The target is a putative bacterial endonuclease 4, or possibly one domain of it: MDGVVHNDKLSVTLDTCHTNDAGYNVKEDFDGVLEEFDRIIGLERLKMIHVNDSKNERGAHKDRHANIGFGTIGFETLNKIVHHPQLQDLPKILETPFVGEDKKNKKAPYRFELDMLKSKTFNPGLLEDILNQ

The starting design is a 94-residue minibinder: RRRITLYIEDDDYEAVVTVEVPPAVLAPGADTAIVVDGTVVARRKDGGPAETYRARVAVESFNSLVAVFVVELDSDDPDLFNALDSGKRRFTID

Co-folded model of the target and the binder:
Amino acid sequence: MDGVVHNDKLSVTLDTCHTNDAGYNVKEDFDGVLEEFDRIIGLERLKMIHVNDSKNERGAHKDRHANIGFGTIGFETLNKIVHHPQLQDLPKILETPFVGEDKKNKKAPYRFELDMLKSKTFNPGLLEDILNQ
Amino acid sequence: RRRITLYIEDDDYEAVVTVEVPPAVLAPGADTAIVVDGTVVARRKDGGPAETYRARVAVESFNSLVAVFVVELDSDDPDLFNALDSGKRRFTID
């Protein structure tokens, strides 16, 4: 299964975690991934990006999301994707997990992840900040 | 207005959250955090009918990067809250 999902007639979604887990080199050559997408499908059909880090190594074929910068794709790459000039006009969707070990007391990560990506600076204390909100 | 549909699932529940937002929330250059009224339709996986709940839903965006999540629900069911907080999630925008 590749990272190109939901071909709902005239629209296609690219998920960074799915694409990484399908064996594409998202971490080190996202521009190459995007060129290949353009060649095979065409960028004008790309309507949405799902932005998630991955708990799995490239090629694992398991779609487990991690918080931004705390998975195998990493902050530097995901930040480049979020700010990518060819993707500026596309909706980009965070589907990262809530943080916490207690099922009844998990915290939404999104304000913290959005602020980190907006600042373009990795926060190694992100998970602690989310828990202490 | 744009419709966001959030699909959430865990061991106990399947749930669909629906909200409508102004298009500006999803646009390039957006930098917003809003809470809007939304609807949750949820079904227990062990059977039974879908139930509909009113909810308050946060939509947070920066430059077309968007997150959507439920912050208040008109139910006291702790299993439904847990599903909405920690279930596997994906969403679509119409």

The site centres on a target strand running through Lys92, Ile93 and Leu94, which pairs with the backbone of binder Ser64 and Val66. Around it, target helices supply Val82, His83, Tyr110, Arg111, Leu114 and Lys118, and a loop supplies Glu95, Phe98 and several lysines. All structures and binding effects here come from computation rather than measurement.

## Mutant 1: L65D

Binder Leu65 sits on the pairing strand. What happens when it becomes aspartate?

Result: L65D is predicted to be strongly deleterious, so the start remains the running best. Leucine nestles among target Val51, Val82, Lys92, Leu94, Leu114 and Leu117, whereas the mutant cannot be placed reliably on the target. Burying a charge in this largely nonpolar pocket is probably too costly.

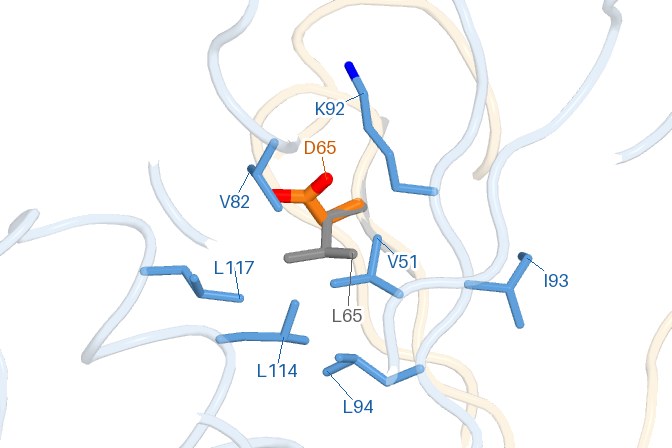
L65D, with the old side chain gray, the new one orange, and target residues including Val51, Val82 and Leu94 blue. Throughout, dashed lines are the polar contacts of just the one model drawn; the text follows the consensus of the predictions, so the two can differ.

## Mutant 2: D31K+V66W

What if one binder strand reverses a charge while another takes a tryptophan?

Result: D31K+V66W ranks lower and is set aside. Trp66 keeps the backbone pairing and adds contact with target Pro91 and Ile93, while binder Asp79 gains a salt bridge to target Lys103. However, position 31 loses its bridge to target Lys118. That loss or the tryptophan's bulk could be responsible.

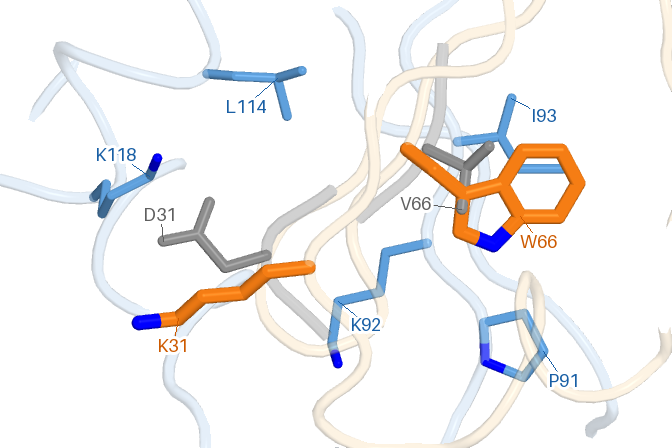
D31K+V66W, with target Pro91, Ile93 and Lys118.

## Mutant 3: F69E

How does glutamate fare in place of Phe69, farther along the binder's pairing strand?

Result: F69E is predicted to be neutral and is not kept. The ring lies against target Phe98, Ala108 and Tyr110, while glutamate reaches only Ala108. New hydrogen bonds from binder Ser64 to target Leu90 and Lys92 may compensate.

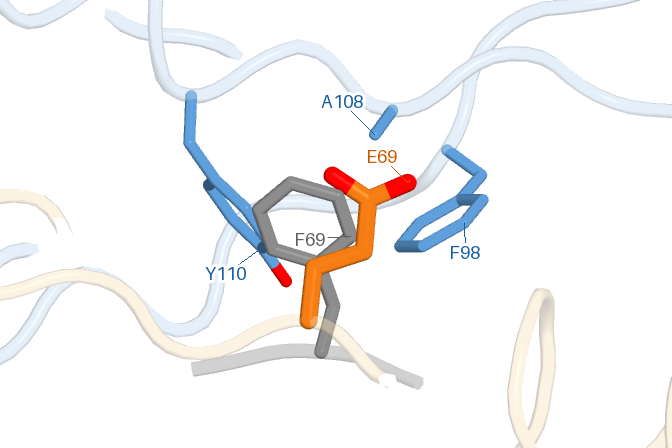
F69E, with target Phe98, Ala108 and Tyr110.

## Mutant 4: E60F

And the opposite swap, at binder strand residue Glu60?

Result: E60F ranks about level with the start, which stays. A hydrogen bond to the backbone of target Arg111 gives way to ring contacts with Tyr110, Arg111 and Leu114, and binder Ser64 gains a bond to target Lys92. The trade appears even.

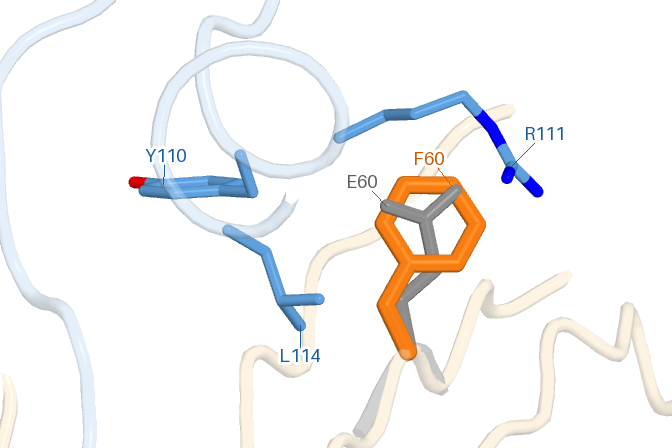
E60F, with target Tyr110, Arg111 and Leu114.

## Mutant 5: D85K

Asp85 lies in the binder's helix. What does reversing its charge do?

Result: D85K brings a large predicted gain and becomes the running best. Both side chains rest on target Phe98. Elsewhere, binder Lys88 now hydrogen-bonds to the backbone of target Asp63, binder Arg89 meets Phe98, and the backbone of binder Phe91 bonds to target His50. The benefit may come from better seating of this neighbouring strand.

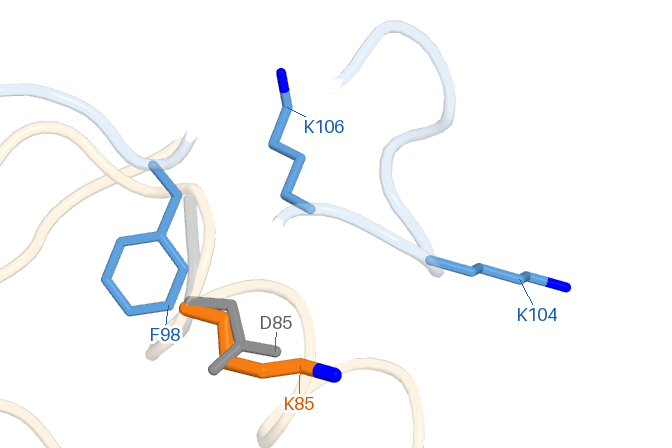
D85K, with target Phe98, Lys104 and Lys106.

## Mutant 6: A33D

What does an acid do at binder strand position 33, near target Arg111?

Result: Predicted affinity is essentially unchanged, and A33D is dropped. Like alanine, aspartate only grazes Arg111, forming no salt bridge despite the opposite charges. Binder Leu65 loses contact with target Leu117, and binder Lys88 its bond to target Asp63.

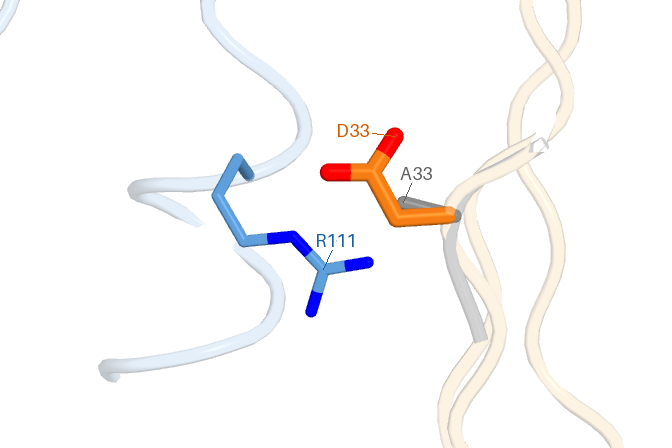
A33D, with target Arg111.

## Mutant 7: R89K

How does lysine compare with Arg89 on the binder's last strand?

Result: R89K is a predicted loss, so arginine stays. In the running best it lies against target Glu95 and Phe98 and hydrogen-bonds to Tyr110. Lysine only skims these residues, and binder Lys88 loses its bond to target Asp63. Arginine's reach and flat, hydrogen-bonding tip seem to matter beyond its charge.

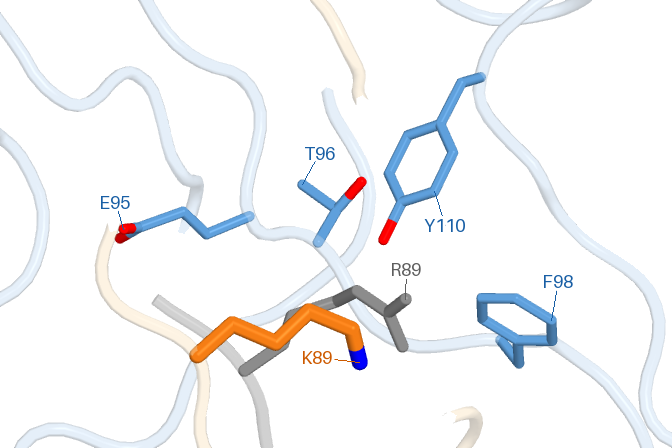
R89K, with target Glu95, Phe98 and Tyr110.

## Mutant 8: A67V+R89M

What about methionine there, together with valine on the pairing strand?

Result: A67V+R89M ranks far lower, and neither change is kept. Val67 adds target Leu114 to its contacts, but Met89 retains only target Glu95. Binder Glu60, Phe62 and Leu65 also lose contacts. Removing arginine probably contributes, though crowding by valine may too.

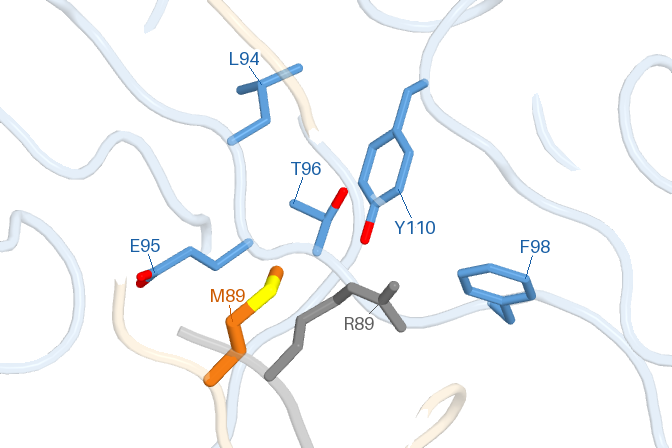
R89M, with target Glu95, Phe98 and Tyr110.

## Mutant 9: L6M

What follows when Leu6, on the binder's first strand, becomes methionine?

Result: L6M is predicted to be beneficial and joins D85K in the running best. Neither residue makes lasting contact with the target here, so the contacts do not explain the gain.

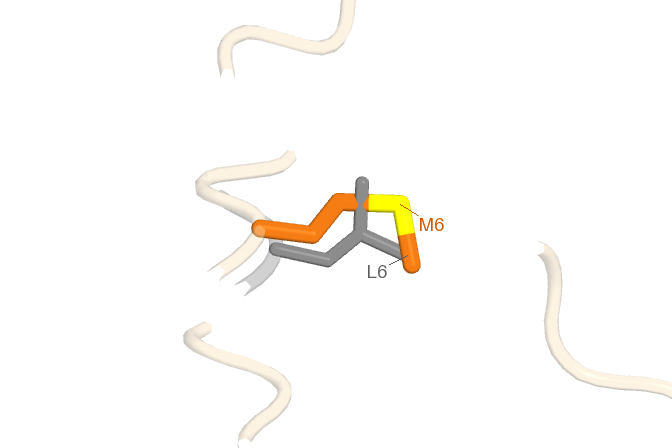
L6M, with no target residue close enough to be drawn.

## Mutant 10: F62P+N82R

How does the binder respond to proline in a strand and arginine in its helix?

Result: F62P+N82R is a large predicted loss and is discarded. Before, Phe62 leans on target His83 and Lys118, and Asn82 on target Lys103; afterwards, no dependable binding arrangement emerges. Proline removes the aromatic ring and tends to disrupt strands, making it a plausible cause, but its effect is not isolated.

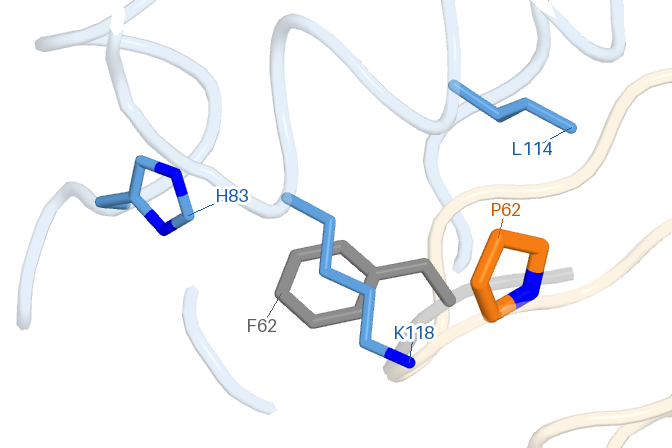
F62P, with target His83, Leu114 and Lys118.

## Mutant 11: F91I

What if isoleucine replaces Phe91 on the binder's last strand?

Result: F91I makes little predicted difference and is not adopted. Both residues touch target Ile93 and Glu95 and bond through their backbone to His50 and Glu95, suggesting the ring is dispensable. Binder Leu65 loses target Val51 without evident cost.

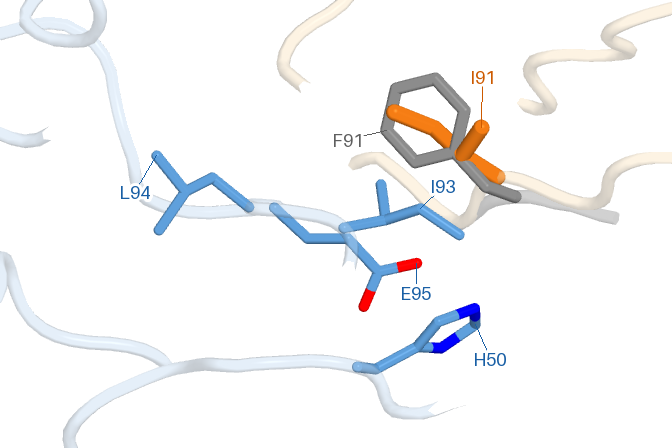
F91I, with target His50, Ile93 and Glu95.

## Mutant 12: K85S

Back in the binder's helix, how does serine compare with Lys85?

Result: Predicted affinity is lower with K85S, so lysine remains. Serine still meets target Phe98, and binder Ile93 gains contact with target Pro91. However, binder Asp10 loses a salt bridge to target Lys103, and binder Lys88 its bond to target Asp63. Again, lysine seems to support contacts beyond its own.

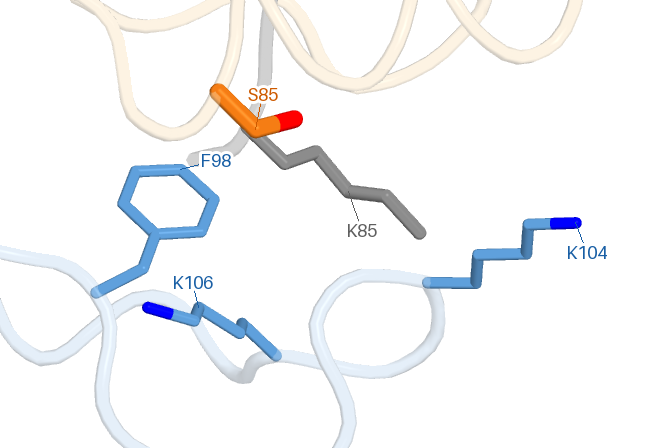
K85S, with target Phe98, Lys104 and Lys106.

## Mutant 13: E60N+F91G

What happens when two binder strand residues shrink together?

Result: E60N+F91G ranks higher, and both changes enter the running best. Asn60 keeps the hydrogen bond to the backbone of target Arg111 but gives up glutamate's packing and salt bridge there. Binder Asp31 now bridges to Arg111, though close to the like charge of target Asp115.

Gly91 keeps its backbone bonds while losing side-chain contacts, and binder Met6 now reaches target Ile93, perhaps using the vacated space. Binder Asp10, Pro28 and Arg89 lose contacts. Neither change can be credited alone.

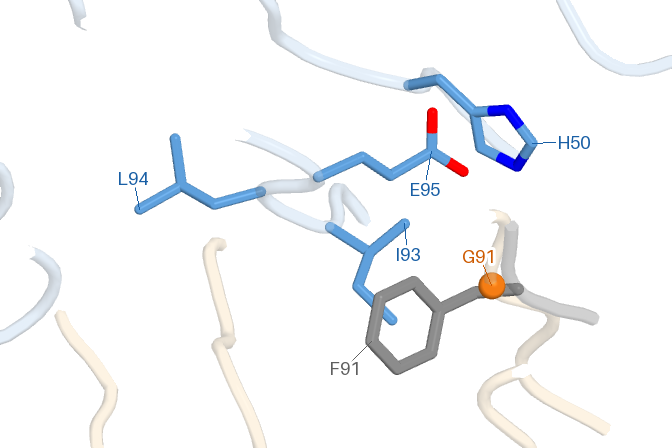
F91G, with target His50, Ile93 and Glu95.

## Mutant 14: T32Q

What does the longer glutamine do at binder strand position 32?

Result: T32Q is predicted to be neutral, and threonine stays. Either residue bonds to target Arg111 through its own backbone, which may explain the tolerance. Binder Asp31 adds packing against target Lys118 without apparent benefit.

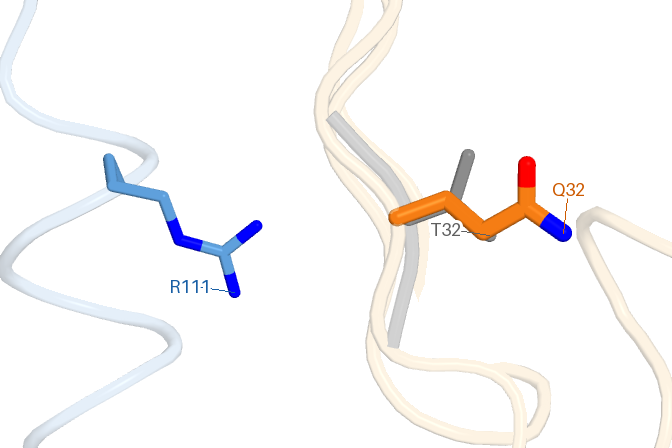
T32Q, with target Arg111.

## Mutant 15: F62Y+R90S

How do tyrosine and serine fare at these two binder strand positions?

Result: F62Y+R90S ranks alongside the running best and is not carried forward. Tyr62 keeps the ring contacts, adds target Val82 and Leu114, and hydrogen-bonds to His83. Binder position 90 only brushes target His50 and Glu95 either way. Other contacts appear, but binder Asp31 and Thr32 release target Arg111, possibly offsetting the additions.

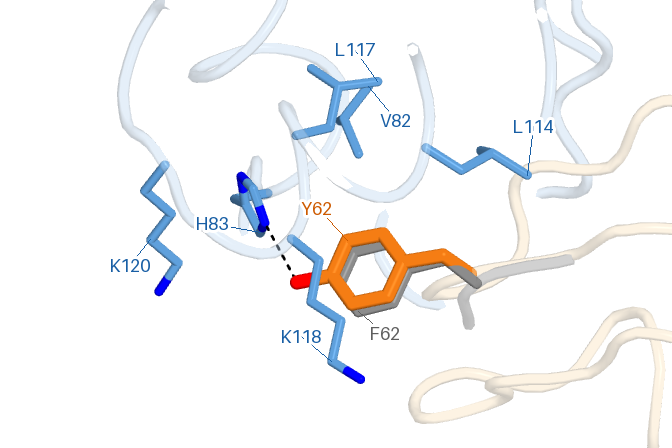
F62Y, with target Val82, His83, Leu114 and Lys118.

## Mutant 16: D94L

What if the binder's C-terminal aspartate becomes leucine?

Result: D94L leaves predicted affinity about the same and is not retained. Neither side chain engages the target consistently, which fits that outcome.

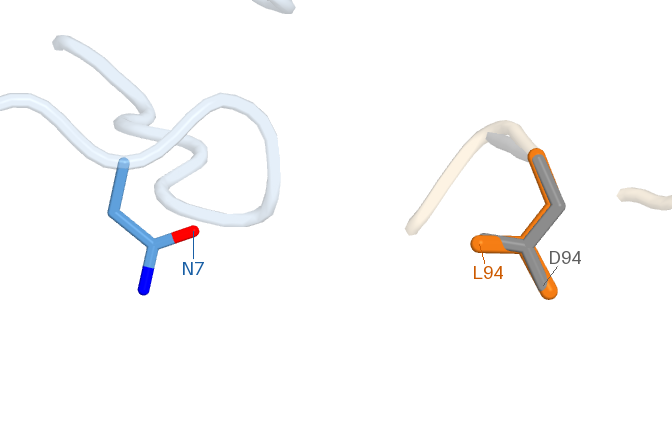
D94L, with target Asn7.

## What the predictions favor

The overall best, L6M+E60N+D85K+F91G, ranks far higher than the start and has a confidently predicted interface: RRRITMYIEDDDYEAVVTVEVPPAVLAPGADTAIVVDGTVVARRKDGGPAETYRARVAVNSFNSLVAVFVVELDSDDPDLFNALKSGKRRGTID

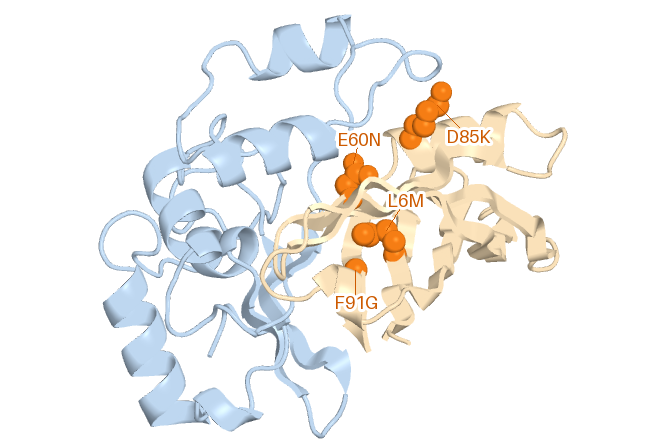
The final complex, with the target pale blue, the binder pale orange, and side chains that differ from the start as orange spheres.

The predictions favor a binder whose Ser64 and Val66 pair with the target strand at Lys92 and Leu94, with nonpolar Leu65 filling the adjacent pocket. They prefer lysine to aspartate or serine at binder position 85, where in the final model it lies on target Phe98 and hydrogen-bonds to the backbone of Lys104. At binder position 89 they favor arginine, which reaches target Tyr110. An aromatic ring at binder position 62 appears to suit target His83 and Lys118, and an acid at 31 complements target Arg111 and Lys118.

Binder Met6 is favored, as are Asn60 and Gly91 together, with position 91 bonding through its backbone. Binder positions 32, 33, 69 and 94 tolerate the changes tried. The predictions argue against burying an acid at 65 or shortening Lys85 or Arg89. They also disfavor D31K+V66W, A67V+R89M and F62P+N82R, though the share of each change within those pairs is unknown.